# Fitting a minibinder to a UPF0102 protein

The binder covered a surface built around one helix of the target, where leucines, alanines and a phenylalanine lay among glutamine, lysine and arginine side chains. On one side was a short loop carrying an arginine and a serine, and on the other were strands with nonpolar side chains. The target was the UPF0102 protein FHR99_001325 from Gammaproteobacteria, possibly just one domain of it.

Target sequence: MRRKATAANRTQFGNFVEEQTCRWLTQQGVHILERNFRCRSGEIDIIGRHRGFLVFIEVRFRRSNRYGGAAASVDARKQLKLAKAAQFFLLRHRALQNAACRFDVIAVSGKNVQPGSDQLEFDWHRAAFSLDDISHAF

Starting binder, 63 residues: MRFRFDVEDLTPEEARELLAIILRLFDPEDQREILREVTSEEGIQRFLRIWFLFIGGARRRRR

Predicted complex (target, then binder):
């Protein structure tokens, strides 16, 4: 008997998606440095290195891939939170402060995905946004 | 702002003014932490260089 999704299962589901995303990223040549970095001003799901870049990665899950391009669209408020968290990460990691940086989005989808499912699809949007989009809000 | 500028070309006064603008984006507690860590002209330049690394996605296309 398959249990239906609950609030506890949604937390477990989020952890599952993130873990699978990290495994997938590693297969793509990303070296994972840190997960779930948080400060008062924002948070970053995954931080890694890829092709000489320090990459700040937002993971977004959707039940269906109705608008693939829409999954890469991170609103300006979230972009700002990501940029602020990245600033704090770099403030606290002086050895990385001269690295070329990039913000990526991983759109994760799957139909009826539950804990224990292995039918996730990953859509990797490299350099999905830049701080330029945020600076216009001043 | 999609253009690039060199943070090292800023005068100390210009750098302080830009820092003040950027700091308004942060929560007050975070502002205090930043100001504790950024206590010198070199510190301000380093903070600004890091901030503008996030525009570096555009710089990456133009290298």
């Amino acid at each position: 008997m398959r249990r239906k999704a609950t609030a506890a299962n949604r937390t477990q589901f989020g952890n599952f998606v993130e873990e699978q995303t990290c495994r997938w990223l590693t297969q793509q040549g990303v070296h994972i440095l840190e997960r779930n970095f948080r400060c008062r001003s924002g948070e970053i799901d995954i931080i890694g290195r890829h092709r000489g870049f320090l990459v700040f990665i937002e993971v977004r899950f959707r039940r269906s891939n109705r608008y693939g391009g829409a999954a890469a669209s991170v609103d300006a408020r979230k972009q700002l939170k990501l940029a602020k968290a990245a600033q704090f990460f770099l403030l606290r990691h002086r050895a990385l402060q001269n690295a070329a940086c990039r913000f990526d989005v991983i759109a994760v989808s799957g139909k009826n995905v539950q804990p224990g499912s292995d039918q996730l699809e990953f859509d990797w949007h490299r350099a999905a946004f830049s701080l330029d989009d945020i600076s216009h809000a001043f | 702002m999609r253009f690039r500028f060199d943070v090292e070309d800023l005068t100390p006064e210009e750098a302080r003014e830009l820092l003040a603008i950027i700091l308004r984006l942060f929560d007050p507690e975070d502002q205090r932490e930043i100001l504790r860590e950024v206590t010198s002209e070199e510190g301000i330049q380093r903070f600004l260089r890091i901030w503008f690394l996030f525009i570096g996605g555009a710089r990456r296309r133009r290298r």

Every structure and change in binding described here was predicted by computation, not measured. Each mutant added one edit to the best design so far, initially the starting binder, and was compared with it.

## 1. Asp30Ile

Asp30Ile weakened predicted binding. Asp30, in the binder's second helix, had hydrogen-bonded to the target's Ser41, including its backbone, while resting against Phe88. The isoleucine mutant had no reliable bound structure. Removing a carboxylate suited to this polar loop was the likely cause, and the edit was dropped.

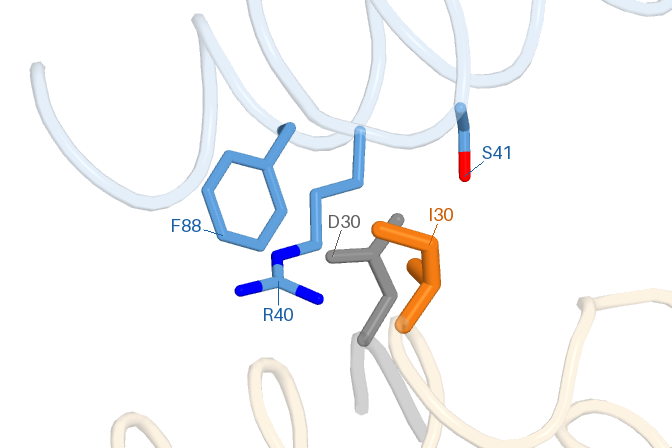
Asp30Ile near the target's Arg40, Ser41 and Phe88, with the old side chain in gray, the new one in orange and target residues in blue. In every panel, a dashed line is a polar contact in that particular model; the text goes by what most predictions agree on, which may be fewer bonds.

## 2. Leu25Phe

With Leu25Phe, recognition of the target was expected to deteriorate. Leu25, in the binder's first helix, had touched the target's Phe138 and made a backbone hydrogen bond to Lys84. The mutant could not be placed with confidence and was set aside. Phenylalanine is also hydrophobic, so its larger, rigid shape may have been the problem.

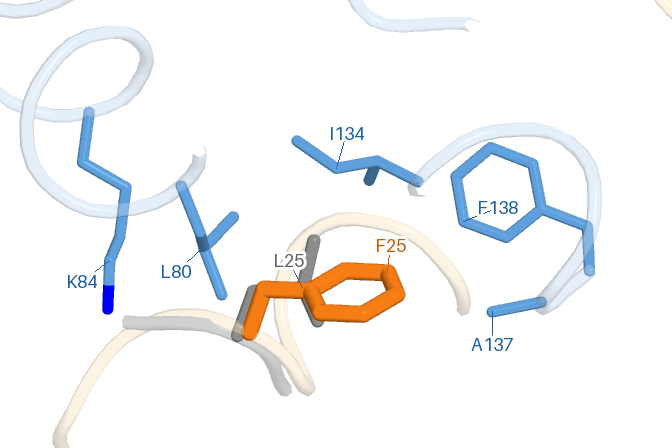
Leu25Phe among the target's Leu80, Lys84, Ile134 and Phe138.

## 3. Phe47Lys

After Phe47Lys, the binder likely bound more loosely, according to the prediction. Phe47, in its third helix, had lain against the target's Gln87 and hydrogen-bonded to it through the backbone. Lysine left the binding arrangement uncertain, perhaps because a flexible, charged chain could not replace the ring's broad surface. Phe47 stayed.

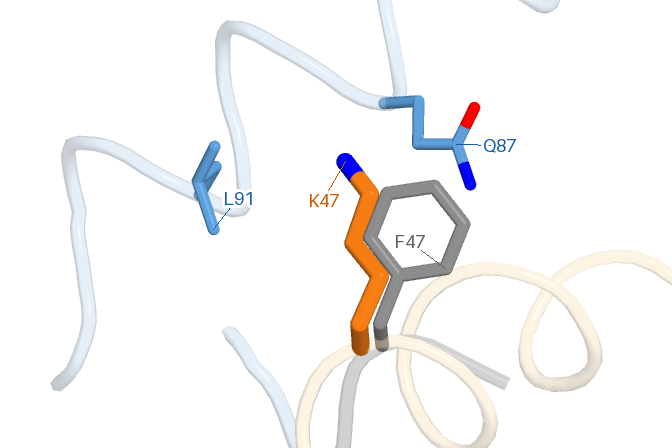
Phe47Lys beside the target's Gln87 and Leu91.

## 4. Ile55Val

The Ile55Val variant brought no predicted gain or loss. Ile55, in the binder's third helix, had touched the target's Leu131, whereas the shorter valine met Ser135. Elsewhere, the binder's Arg2 gained a salt bridge to the target's Asp132. These changes may have offset one another, and the edit was not kept.

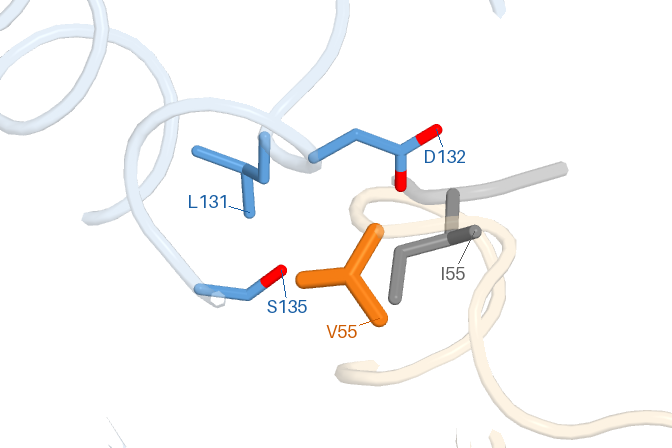
Ile55Val near the target's Leu131, Asp132 and Ser135.

## 5. Phe26Met

For Phe26Met, the computed verdict was weaker binding. From the loop between the binder's first two helices, Phe26 had nestled against the target's Lys84, Gln87 and Phe88. Methionine gave no dependable complex and was discarded. It kept the nonpolar character, which suggested that the flat aromatic ring itself mattered.

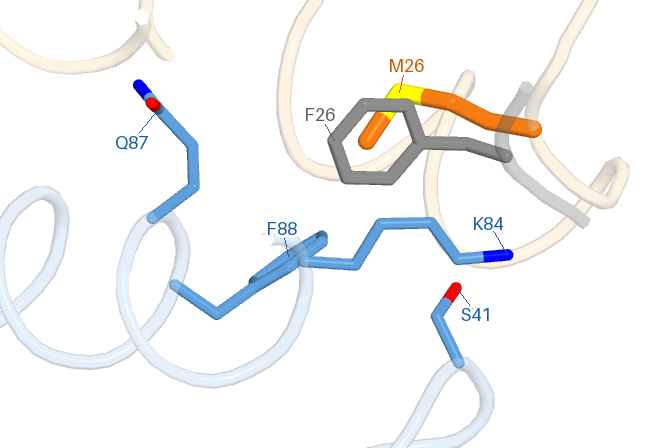
Phe26Met laid onto the earlier design's pose, near the target's Lys84, Gln87 and Phe88.

## 6. Asp30Tyr

Making Asp30Tyr was predicted to impair recognition. The aspartate's hydrogen bonds to the target's Ser41 gave way to an uncertain placement of the whole binder. Tyrosine has a hydroxyl, but it is uncharged and sits beyond a bulky ring, probably a poor substitute for a carboxylate. Asp30 remained.

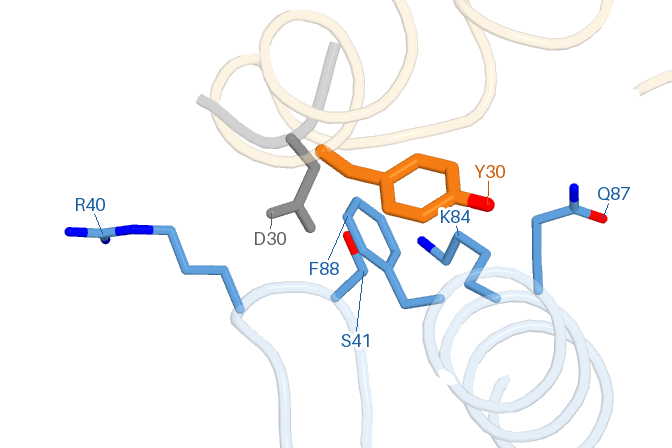
Asp30Tyr laid onto the earlier design's pose, near the target's Arg40, Ser41 and Phe88.

## 7. Asp30Glu

After Asp30Glu, the modelled binder likely bound as before. Glutamate preserved the hydrogen bonds to the target's Ser41 and the contact with Phe88, and also leaned against Arg40. The binder shifted on the target, perhaps to accommodate the longer side chain. Keeping the carboxylate seemed sufficient, but with no advantage the edit was not adopted.

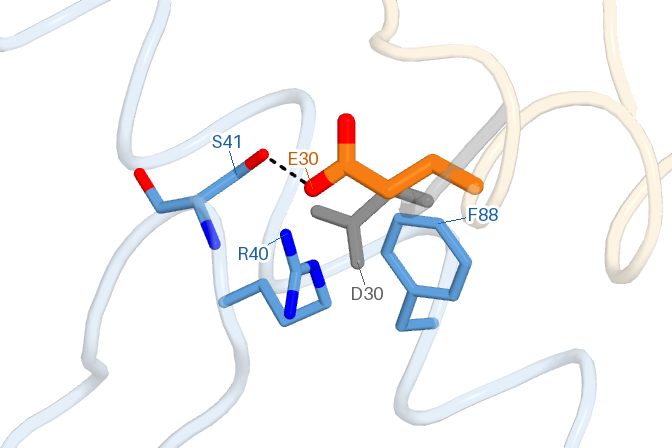
Asp30Glu beside the target's Arg40, Ser41 and Phe88.

## 8. Leu25Arg

The Leu25Arg variant was a drop, with poorer predicted binding. Where the binder's leucine had met the target's Phe138 and Lys84, arginine yielded no trustworthy arrangement. A positive charge near Lys84 may have been unwelcome. Since phenylalanine had also fared worse, a compact aliphatic side chain seemed the better fit.

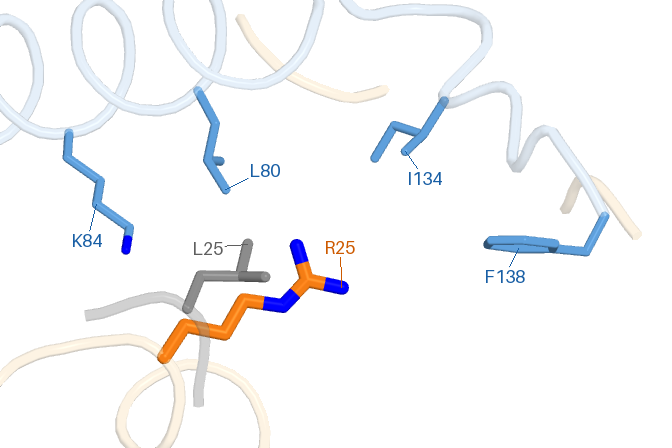
Leu25Arg among the target's Leu80, Lys84, Ile134 and Phe138.

## 9. Phe26Glu

Phe26Glu lowered predicted binding relative to the best design so far. The ring's contacts with the target's Lys84, Gln87 and Phe88 were replaced by nothing that could be modelled reliably. Glutamate might in principle pair with lysine, but like methionine it lacked the aromatic face that this spot appeared to need. Phe26 was retained.

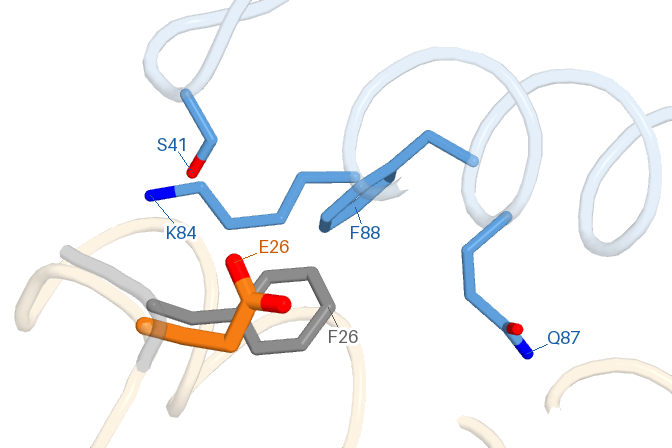
Phe26Glu laid onto the earlier design's pose, near the target's Lys84, Gln87 and Phe88.

## 10. Asp30Asn

With Asp30Asn, computed recognition deteriorated. Asparagine is nearly the size of aspartate and can form hydrogen bonds, yet no convincing complex emerged and the edit was dropped. Set beside glutamate, this pointed to the negative charge, plausibly because it strengthened the bonds to the target's Ser41 and complemented nearby Arg40.

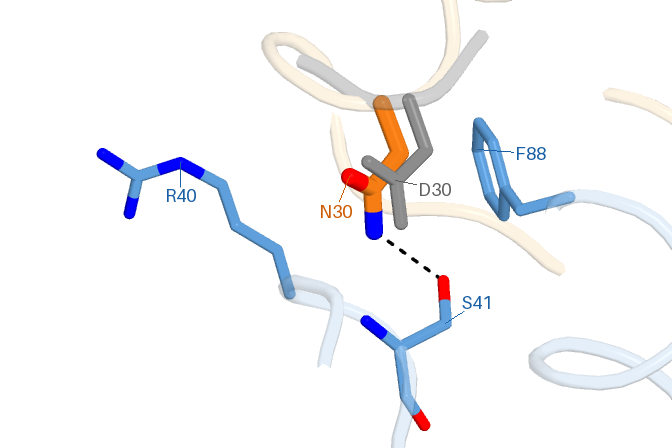
Asp30Asn beside the target's Arg40, Ser41 and Phe88.

## 11. Asp30Gly

After Asp30Gly, the binder was expected to hold on more loosely. Glycine offered no side chain to bond with the target's Ser41 or touch Phe88, and the binder's position became doubtful. Besides removing the carboxylate, glycine may have loosened the second helix. It was not kept.

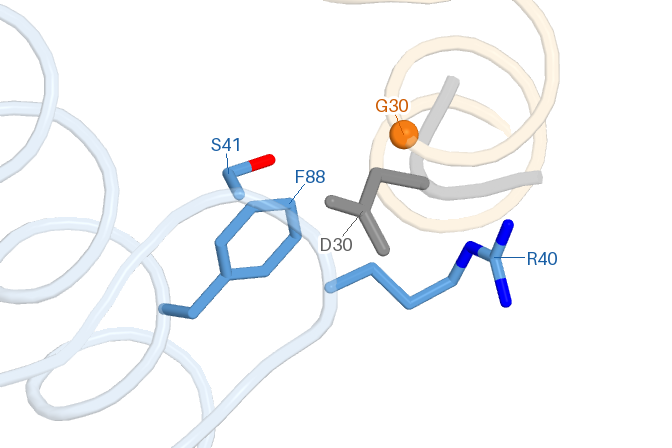
Asp30Gly beside the target's Arg40, Ser41 and Phe88.

## 12. Arg60Pro

The Arg60Pro variant was a keeper, predicted to bind better. Position 60 lay in the binder's arginine-rich tail, and neither residue made lasting contact with the target. Elsewhere, the binder's Phe47 lost its backbone hydrogen bond to the target's Gln87. The contacts did not explain the gain, though a stiffer or less positive tail might have helped. This became the best design so far.

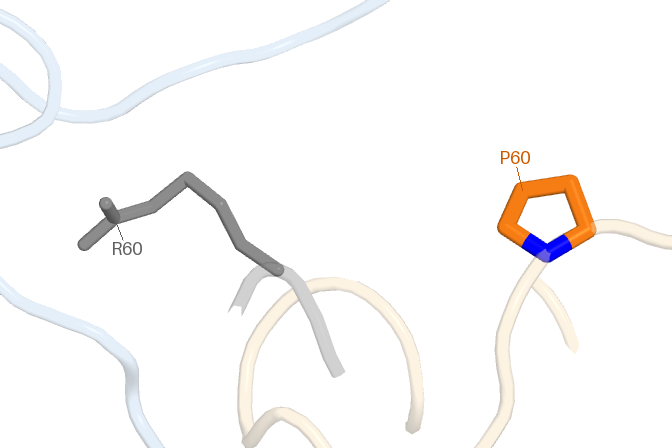
Arg60Pro, with the old binder laid onto the new pose and no target residue close enough to draw.

## 13. Asp30Pro

The call for Asp30Pro was weaker predicted binding. In the binder carrying Pro60, Asp30 had hydrogen-bonded to the backbone of the target's Arg40 as well as to Ser41, and touched Arg40 and Phe88. Proline produced no credible bound structure and was rejected. The missing carboxylate again seemed responsible, possibly compounded by strain in the helix.

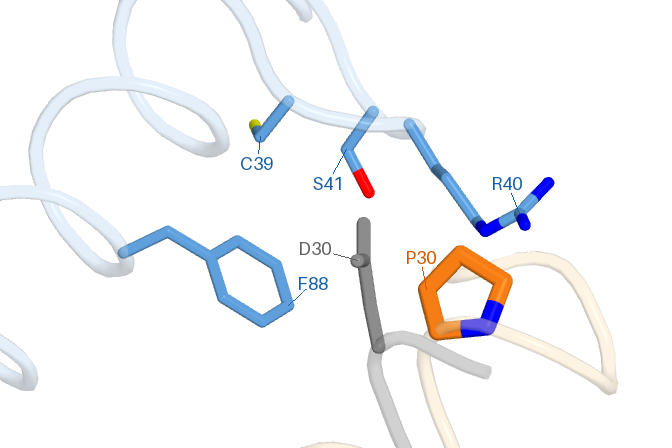
Asp30Pro near the target's Cys39, Arg40, Ser41 and Phe88.

## 14. Glu37Tyr

With Glu37Tyr, recognition was predicted to continue essentially unaltered. Both side chains, projecting from the binder's second helix, rested on the target's Leu91. The binder's Phe47 also gained contact with Leu91, and its Ile55 with the target's Asp132, but the extra contacts brought no clear benefit. This position apparently tolerated quite different chemistries, and Glu37 stayed.

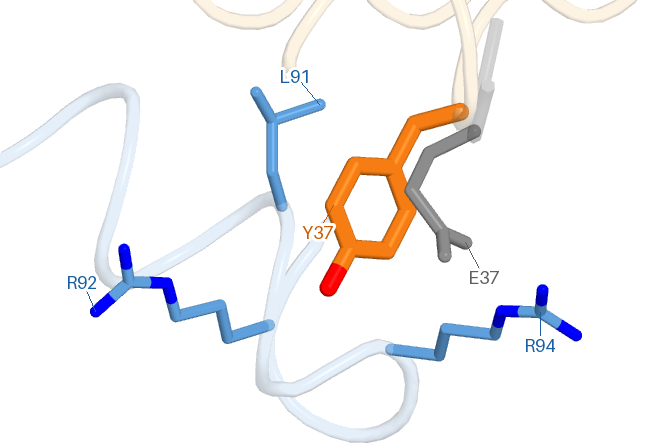
Glu37Tyr near the target's Leu91, Arg92 and Arg94.

## 15. Asp27Glu

After Asp27Glu, the binder likely bound tighter in the model. Asp27, in the loop before the second helix, had touched the target's Arg40 and made a backbone hydrogen bond to Ser41. Glutamate kept both and also fitted against Ser41. Meanwhile, the binder's Asp30 reached the target's Cys39, and its Phe47 regained the backbone bond to Gln87. The longer acid may have seated the binder more snugly against the target's loop. It was carried forward alongside Pro60.

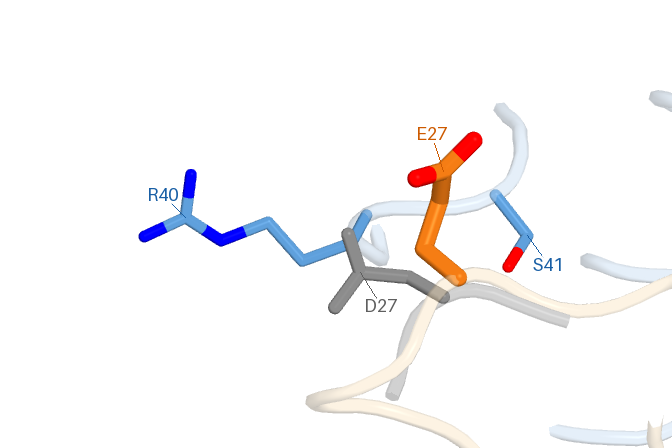
Asp27Glu beside the target's Arg40 and Ser41.

## 16. Ile50Val

The Ile50Val variant was a drop, with far worse predicted binding. In the binder's third helix, valine touched the same target residues as isoleucine had: Gln87, Leu90 and Gln97. The contact partners therefore did not explain such a large loss. Valine is one carbon smaller and may simply have filled the space less well.

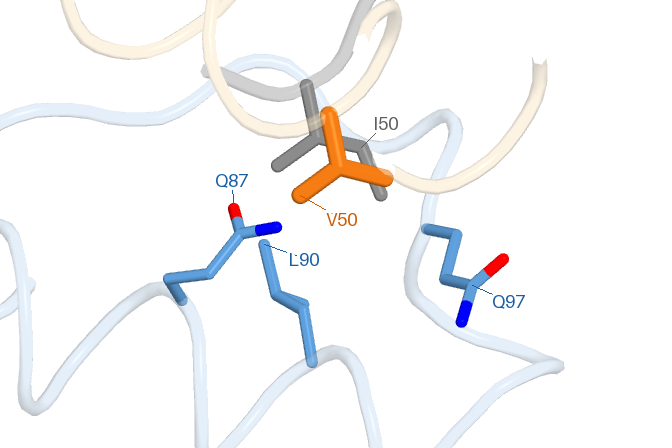
Ile50Val against the target's Gln87, Leu90 and Gln97.

## 17. Ile55Leu

Ile55Leu left predicted binding about unchanged. Isoleucine had rested on the target's Leu131, whereas leucine reached Ala86, Gln87, Cys101 and Phe103 and formed a backbone-to-backbone hydrogen bond with Leu131. The binder's Gly56 made a similar bond with the target's Asp132.

Neighbors rearranged too. The binder's Trp51 traded the target's Ala83 for Leu131, its Phe54 met the target's Asn98, and its Phe47 lost the bond to Gln87. Gains and losses apparently balanced, so Ile55 stayed.

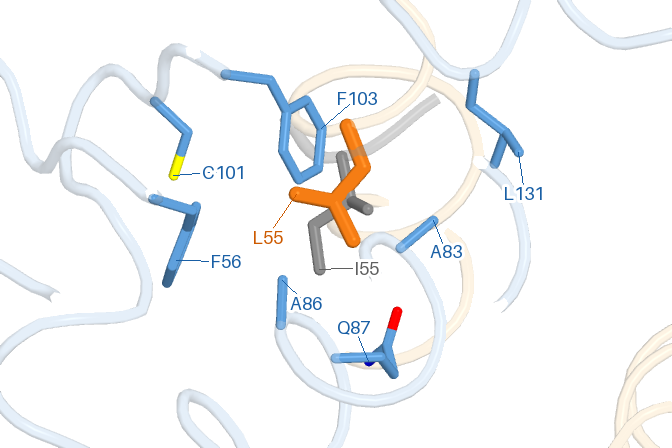
Ile55Leu among the target's Ala86, Gln87, Cys101, Phe103 and Leu131.

## 18. Phe54Leu

With Phe54Leu, recognition was predicted to improve. Phe54, in the binder's third helix, had made broad contacts in the starting design, but in the best design so far it touched only the target's Cys101. Leucine settled against Ala86, Gln87, Leu90, Cys101 and Phe103. The binder's Leu25 also gained contact with the target's Leu80, while its Phe47 lost the backbone bond to Gln87. The smaller side chain probably fitted more readily between the target's helix and strand, and the edit was kept.

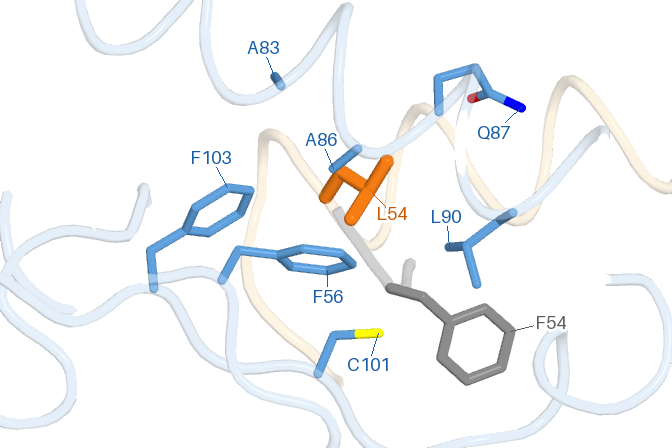
Phe54Leu near the target's Ala86, Gln87, Leu90, Cys101 and Phe103, with the old binder laid onto the new pose.

## The final design

The best design overall combined Arg60Pro, Asp27Glu and Phe54Leu. It was predicted to bind far better than the starting binder, and its interface was modelled with confidence.

Final sequence: MRFRFDVEDLTPEEARELLAIILRLFEPEDQREILREVTSEEGIQRFLRIWFLLIGGARPRRR

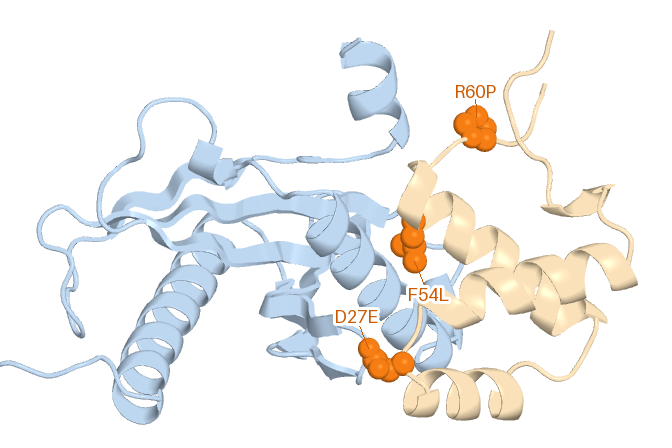
The final complex, with the target in pale blue, the binder in pale orange and the side chains that differ from the start as orange spheres.

## What this target wanted from a binder

At the target's Arg40 and Ser41, the predictions favored acidic side chains: glutamate over aspartate at binder position 27, and either at position 30. Every uncharged replacement at 30 fared worse, even asparagine.

Along the target's helix, they favored closely fitting nonpolar side chains. The binder's Leu25 lay by the target's Leu80, Phe26 against Lys84, Gln87 and Phe88, Phe47 against Gln87, and Ile50 against Leu90. Leucine at 54 reached the strand residues Cys101 and Phe103. The binder's Trp51 also covered this helix and its Glu33 formed a salt bridge with the target's Arg92, though neither was varied.

The predictions argued against charge at binder positions 25, 26 and 47, a ring at 25, losing the ring at 26, and especially shortening Ile50 to valine. Positions 37 and 55 tolerated the replacements tried, and proline was preferred at 60 for reasons the contacts did not reveal.